How do you grip a protein surface where oily and charged side chains sit side by side? The target here, a helix-turn-helix transcriptional regulator from Pseudomonadota, offers a mostly helical site with leucine, valine and phenylalanine among arginine, aspartate and glutamine. A binder has to cover the greasy parts without stranding polar groups away from water.

Target sequence: MRQLAQAVGLSEKRLQAGFMSLYGQSVHGCLLQARMDAAAGLLRRGCSVTETAYSIGFSSLSHFIKAFKAHRGATPKAWLRGAAQ

Starting binder, a 77-residue minibinder: SNKKILEILVDFFEAFVKEVEKKGGGKKSKKLVKKIKKLIKKIKKELEEDDADKFIKIINLLMEIEGIVKELIKLNQ

Every structure and binding outcome below is computed, not measured. The binder begins with its first and third helices against the target. Each round makes one or two substitutions in the best design so far and is judged against that design.

Q: Suppose F12Y is introduced. What happens to predicted binding?

A: It stays about the same. Binder F12, in helix 1, rests against target L4, V8, L15 and F19. Tyrosine keeps those partners, reaches G18 and L22, and hydrogen bonds to the backbone of L15 and F19. Elsewhere, binder N2 leaves target D37. The new bonds may only repay the cost of taking a hydroxyl out of water. The starting design stays.

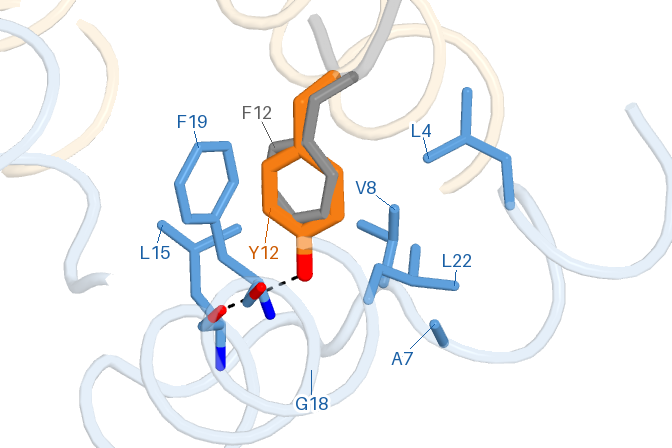
F12Y near target V8, L15, F19 and L22, with the old side chain gray, the new one orange and target residues blue. Here and below, any dashes link polar atoms that lie close in one sampled model; some don't hold up in repeat predictions, and the text doesn't count them.

Q: Does F12A+D53Q reduce predicted binding?

A: Yes, it does. Of the ring's partners, alanine retains only target F19. On helix 3, glutamine gives up the salt bridge from binder D53 to target R45 and finds no lasting replacement. The binder also settles into a different position. Either the lost bulk or the lost charge could be responsible, and the pair is dropped.

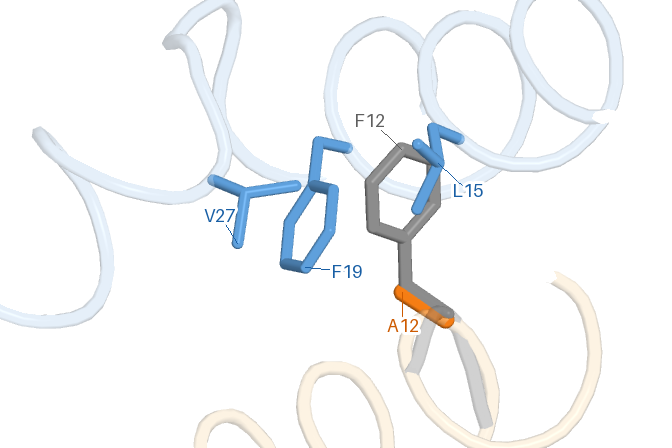
F12A near target L15, F19 and V27, with the old binder laid onto the new pose.

Q: Is the binder expected to be worse after I5K+E66Q?

A: No, it is predicted to bind better. Binder I5, in helix 1, touches target C30. Lysine keeps that contact, extends along Q33 and A34, and forms a salt bridge with D37. Binder position 66, in helix 3, only grazes target V27 and L31 before and after. Lysine's greasy stem and charged tip look like the explanation, though the substitutions arrive together. Both are carried forward.

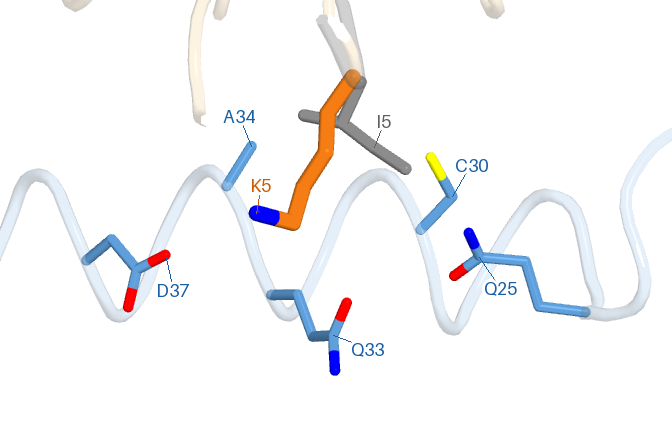
I5K near target C30, Q33, A34 and D37.

Q: Is K5P+F12T worth pursuing for binding?

A: No, it is predicted to bind far worse. Proline loses the salt bridge to target D37 and hardly reaches C30, and it also tends to disrupt helices. Binder F12 now spans target V8, L15, G18, F19 and L22, of which threonine keeps only F19. Helix 1 is probably weakened in both places, and neither substitution is kept.

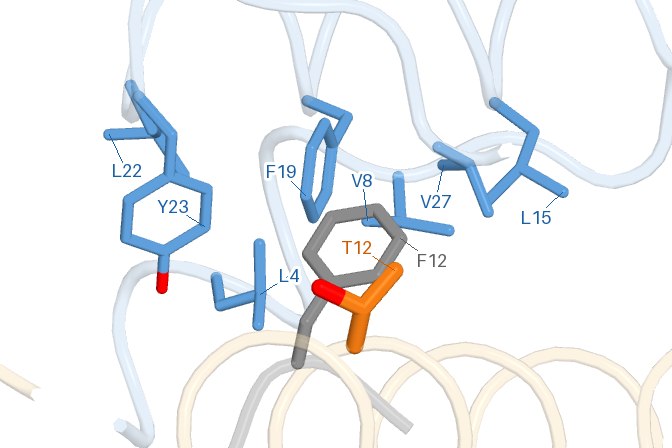
F12T near target V8, L15, F19 and L22.

Q: Does Q66M make the modelled association less stable?

A: No, stability is about the same. Binder Q66 skims target V27 and L31, while methionine makes firmer contact with V27. Nonpolar against nonpolar is reasonable chemistry, but this contact seems too marginal to matter. Q66 stays.

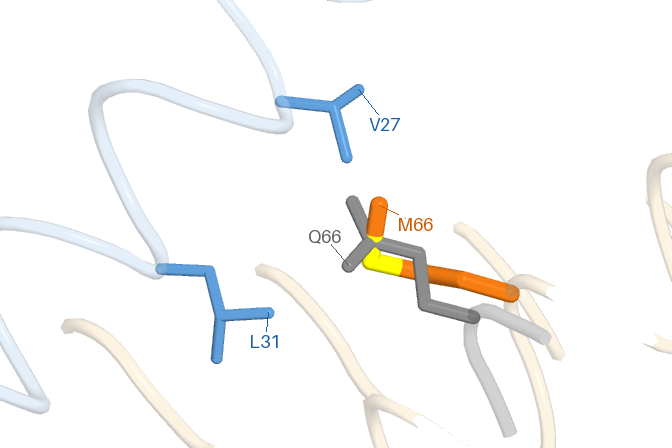
Q66M near target V27 and L31.

Q: Is predicted binding better after K23N+I59M, or not?

A: Not. It is far worse. In the best design so far, binder K23 in helix 1 leans on target L10, and binder I59 in helix 3 sits against target A34 and R35. The variant cannot be placed reliably, so there are no new contacts to read. Asparagine's shorter reach or methionine's different shape could be at fault. The pair is dropped.

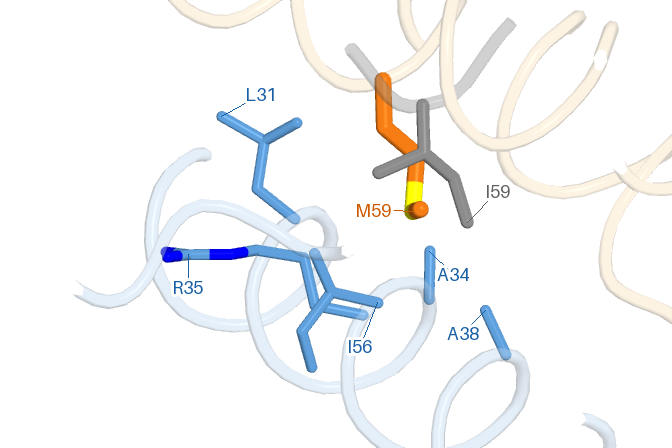
I59M near target L31, A34, R35 and A38.

Q: What happens to predicted binding with F16L?

A: It decreases. Binder F16, a helical turn along from F12, covers target V8 and L15, but leucine reaches only L15. Binder F12 also loses target V8 and L22, and binder K23 loses target L10. Leucine is still hydrophobic, so the ring's size and shape appear to matter, perhaps in seating its neighbors too. F16 stays.

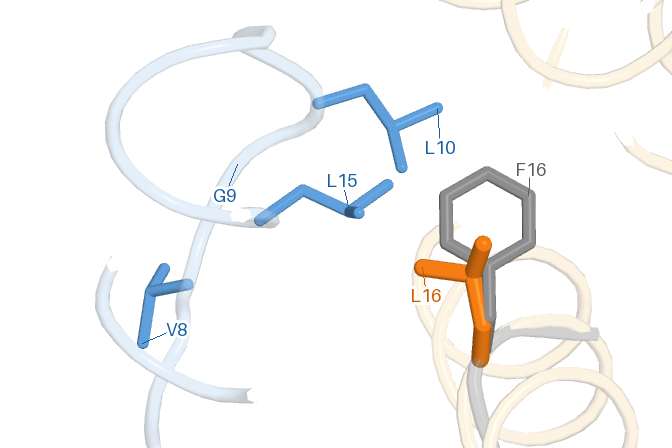
F16L near target V8, L10 and L15.

Q: Does S29N+Q66E reduce predicted binding?

A: No, it holds about level. Binder position 29, in helix 2, has no persistent target partner as serine or asparagine. The restored glutamate at 66 just brushes target V27, H28 and L31. This indifference supports the idea that K5 supplied the earlier gain. The best design so far is unchanged.

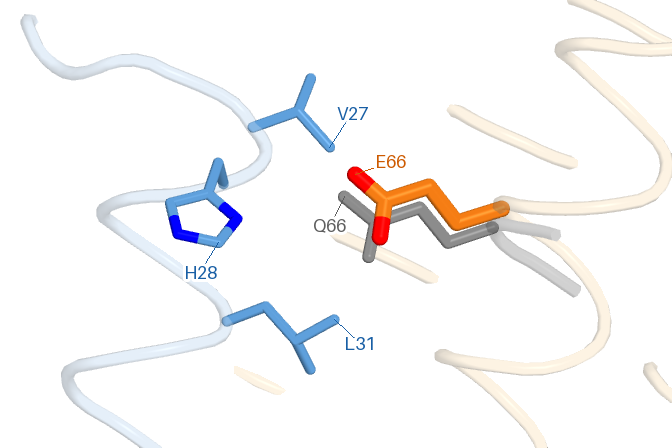
Q66E near target V27, H28 and L31.

Q: Is the binder expected to be worse after F12M+I59V?

A: Yes, its predicted binding is far worse. The variant replaces the ring lying against target L15, F19 and their neighbors with a flexible chain, and shortens the side chain facing target A34 and R35. No trustworthy bound arrangement emerges. Both replacements are nonpolar, which suggests that greasiness alone is insufficient at one or both positions. Neither is kept.

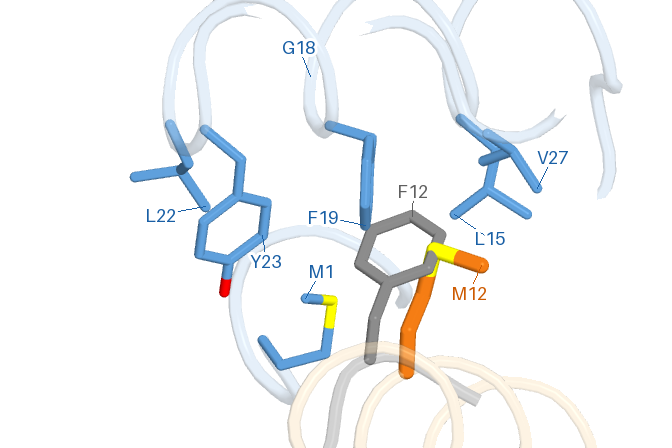
F12M near target L15, G18, F19 and L22.

Q: Is F16N worth pursuing for binding?

A: No, it is predicted to bind far worse. Like leucine, asparagine keeps target L15 and loses V8. Binder F12 again loses target V8 and L22, and binder E19 also leaves V8. The steeper drop plausibly comes from putting a small polar amide against a nonpolar patch. F16 stays.

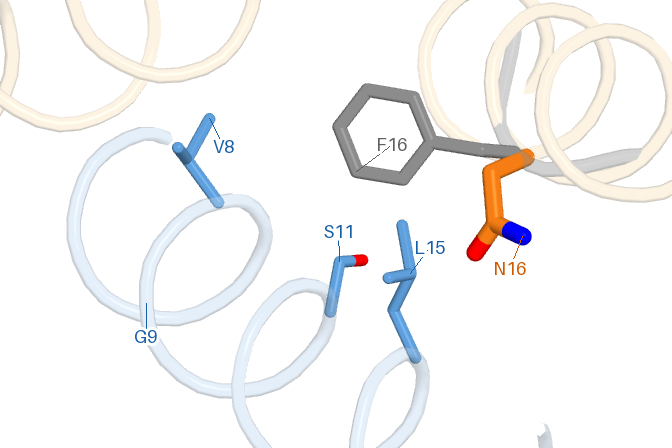
F16N near target V8, S11 and L15.

Q: Does I8L+I73L make the modelled association less stable?

A: No, it is about as stable. In helix 1, leucine at binder position 8 keeps target Y23 but lets go of F19. In helix 3, leucine at 73 keeps target S11 and E12 and adds L10. These same-sized swaps may each be harmless, or they may cancel. Both isoleucines stay.

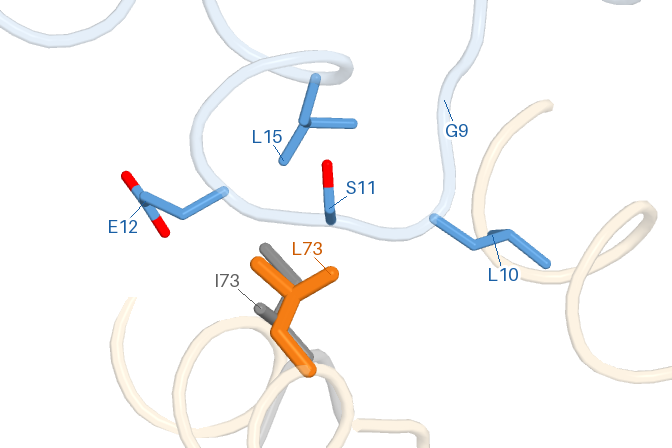
I73L near target L10, S11 and E12.

Q: Is predicted binding better after M63I, or not?

A: Better, yes. Binder M63, in helix 3, touches target L31, R35 and G57, whereas isoleucine touches only R35, so the local contacts do not explain the gain. Helix 1 changes partners too: binder I8 gains target C30, L9 trades target F19 for V27, and F12 gains target Q16 while leaving V8 and L22. The more compact side chain may let the whole binder seat differently. M63I is carried forward.

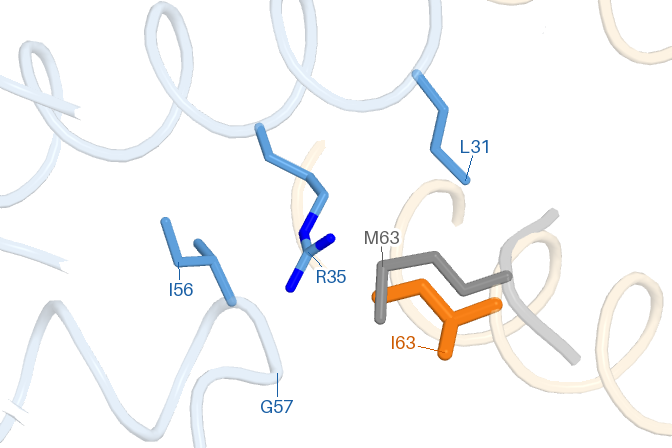
M63I near target L31, R35 and G57.

Q: Suppose F12Y+I56V is introduced. What happens to predicted binding?

A: It increases. Binder F12 now lies among target L15, Q16, F19 and V27. Tyrosine keeps them all and adds a hydrogen bond to Q16. In helix 3, valine at binder position 56 keeps target L42 but loses A38. F12Y alone made little difference earlier, so the ring's new surroundings may suit a hydroxyl better, although the valine could also contribute. Both are carried forward.

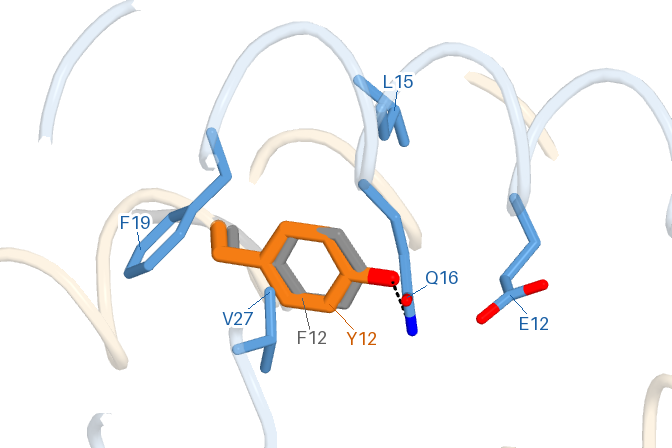
F12Y near target L15, Q16, F19 and V27.

Q: Does L6F reduce predicted binding?

A: No, it holds about steady. Binder L6, in helix 1, scarcely meets target A34, and phenylalanine makes fuller contact. Meanwhile binder I59 loses A34 and picks up the target's I56. The extra bulk seems to redistribute contact without improving the fit. L6 stays.

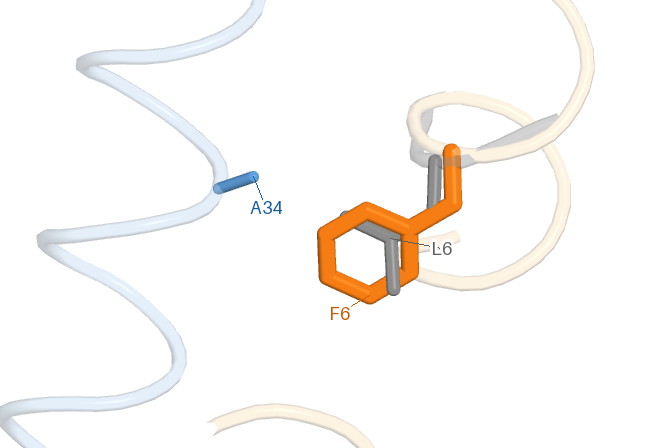
L6F near target A34.

Q: Is the binder expected to be worse after E19D+N76R?

A: No, predicted binding is about the same. Binder E19, in helix 1, touches target S11, which the shorter aspartate only grazes. At the end of helix 3, arginine gives up the contact between binder N76 and target A5. Binder F55 gains target A38. The weakened contacts look peripheral, and the pair is not kept.

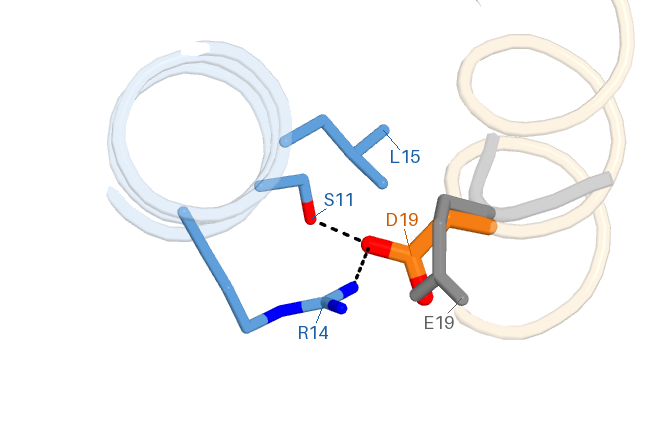
E19D near target S11, R14 and L15.

Q: Is I59E+I63M worth pursuing for binding?

A: No, it is predicted to bind far worse. Binder I59 and I63 both lie against target R35, with I59 also covering A34, and the variant has no dependable docked structure. Glutamate might seem a match for arginine, but it could be burying a charge where a nonpolar surface fits. Restoring methionine also undoes an earlier gain, so the blame may be shared. Both isoleucines stay.

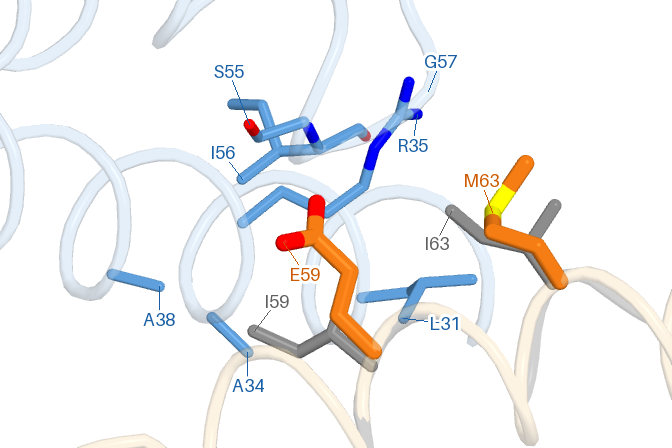
I59E+I63M near target A34, R35 and G57, with the variant laid onto the earlier design's pose.

Q: Does L9V+Y12S make the modelled association less stable?

A: Yes, far less stable. Valine at binder position 9, in helix 1, still meets target C30 and L31. Serine, however, loses tyrosine's contacts with target L15, Q16, F19 and V27, hydrogen bond included, and touches Y23 instead as the binder repositions. The missing ring is the likelier cause, though it is not tested separately. The pair is dropped.

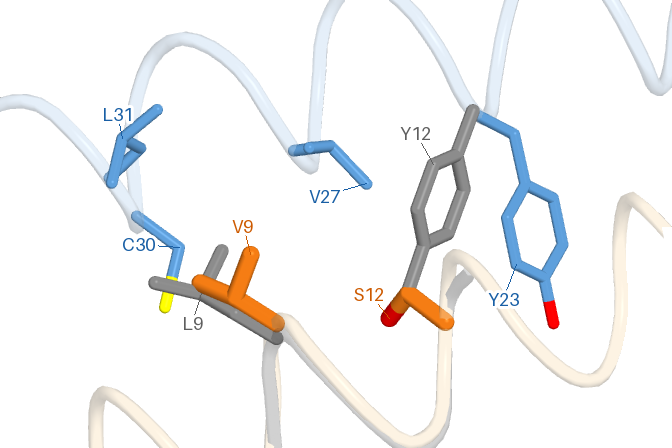
L9V+Y12S near target Y23, V27, C30 and L31, with the old binder laid onto the new pose.

Q: Is predicted binding better after K23L, or not?

A: Not better; it is essentially unchanged. Binder K23 now only brushes target A7 and S11, while leucine nestles against L4, A7 and V8. The chemistry looks well matched, and the contacts do not explain why it brings no gain. K23 stays.

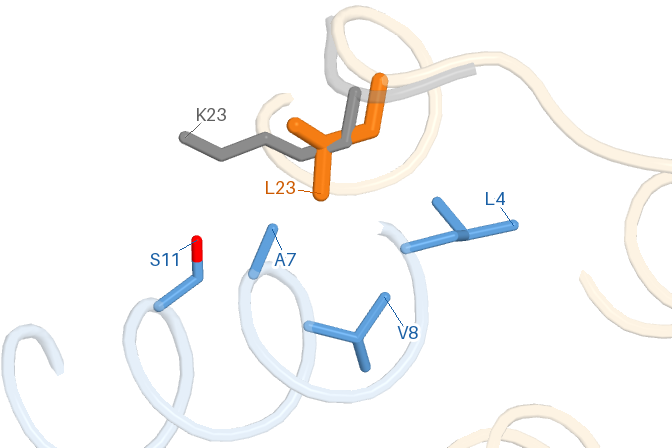
K23L near target L4, A7, V8 and S11.

Q: What happens to predicted binding with K5D+Y12T?

A: It falls sharply. Aspartate puts a negative charge where binder K5 pairs with target D37, and threonine removes the ring that spans target L15, Q16, F19 and V27. No reliable complex is found. Charge repulsion and lost packing are both plausible causes, and neither substitution is kept.

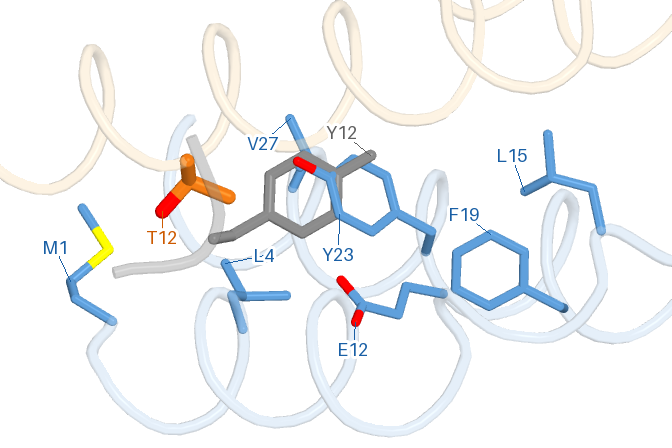
Y12T near target L15, F19, Y23 and V27.

The best design overall carries I5K+F12Y+I56V+M63I+E66Q. It is predicted to bind far better than the start, with a confidently modelled interface.

Final sequence: SNKKKLEILVDYFEAFVKEVEKKGGGKKSKKLVKKIKKLIKKIKKELEEDDADKFVKIINLLIEIQGIVKELIKLNQ

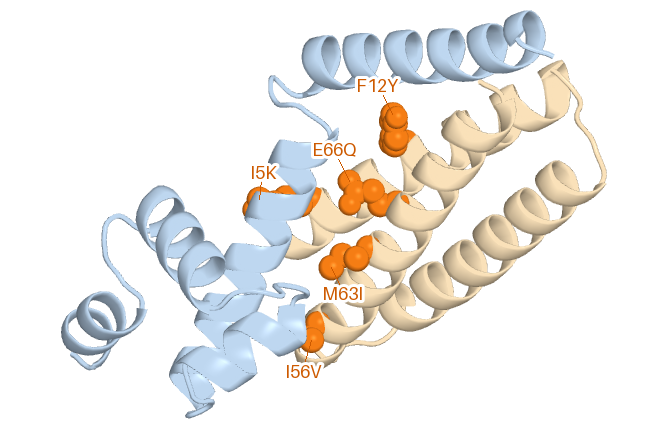
The final complex, with the target pale blue, the binder pale orange and side chains that differ from the start as orange spheres.

So what does this target want? On binder helix 1, the predictions favor aromatic rings at 12 and 16. Y12 covers target L15, F19 and V27 and hydrogen bonds to Q16, while F16 rests on target E12 and L15. Binder I8 and L9 extend this nonpolar face toward target Y23, C30 and L31. At position 5, the favored side chain is long and positive, able to pair with target D37.

On helix 3, the predictions favor isoleucine at 59 and 63, against target A34 and R35. The best design also has V56 on target L42, L62 on target L31 and a salt bridge from D53 to target R45, though their individual value is untested. Binder positions 6, 19, 29, 66 and 76 tolerate the changes tried, with no predicted benefit evident.

The predictions argue most directly against shrinking binder F16, especially to a polar residue, and against methionine at 63. Every variant without a ring at 12, with proline or aspartate at 5, or with I59 replaced also fares worse, though always alongside a second substitution. Adding hydrophobic contact at 6, 23 or 66 does not by itself improve predicted binding.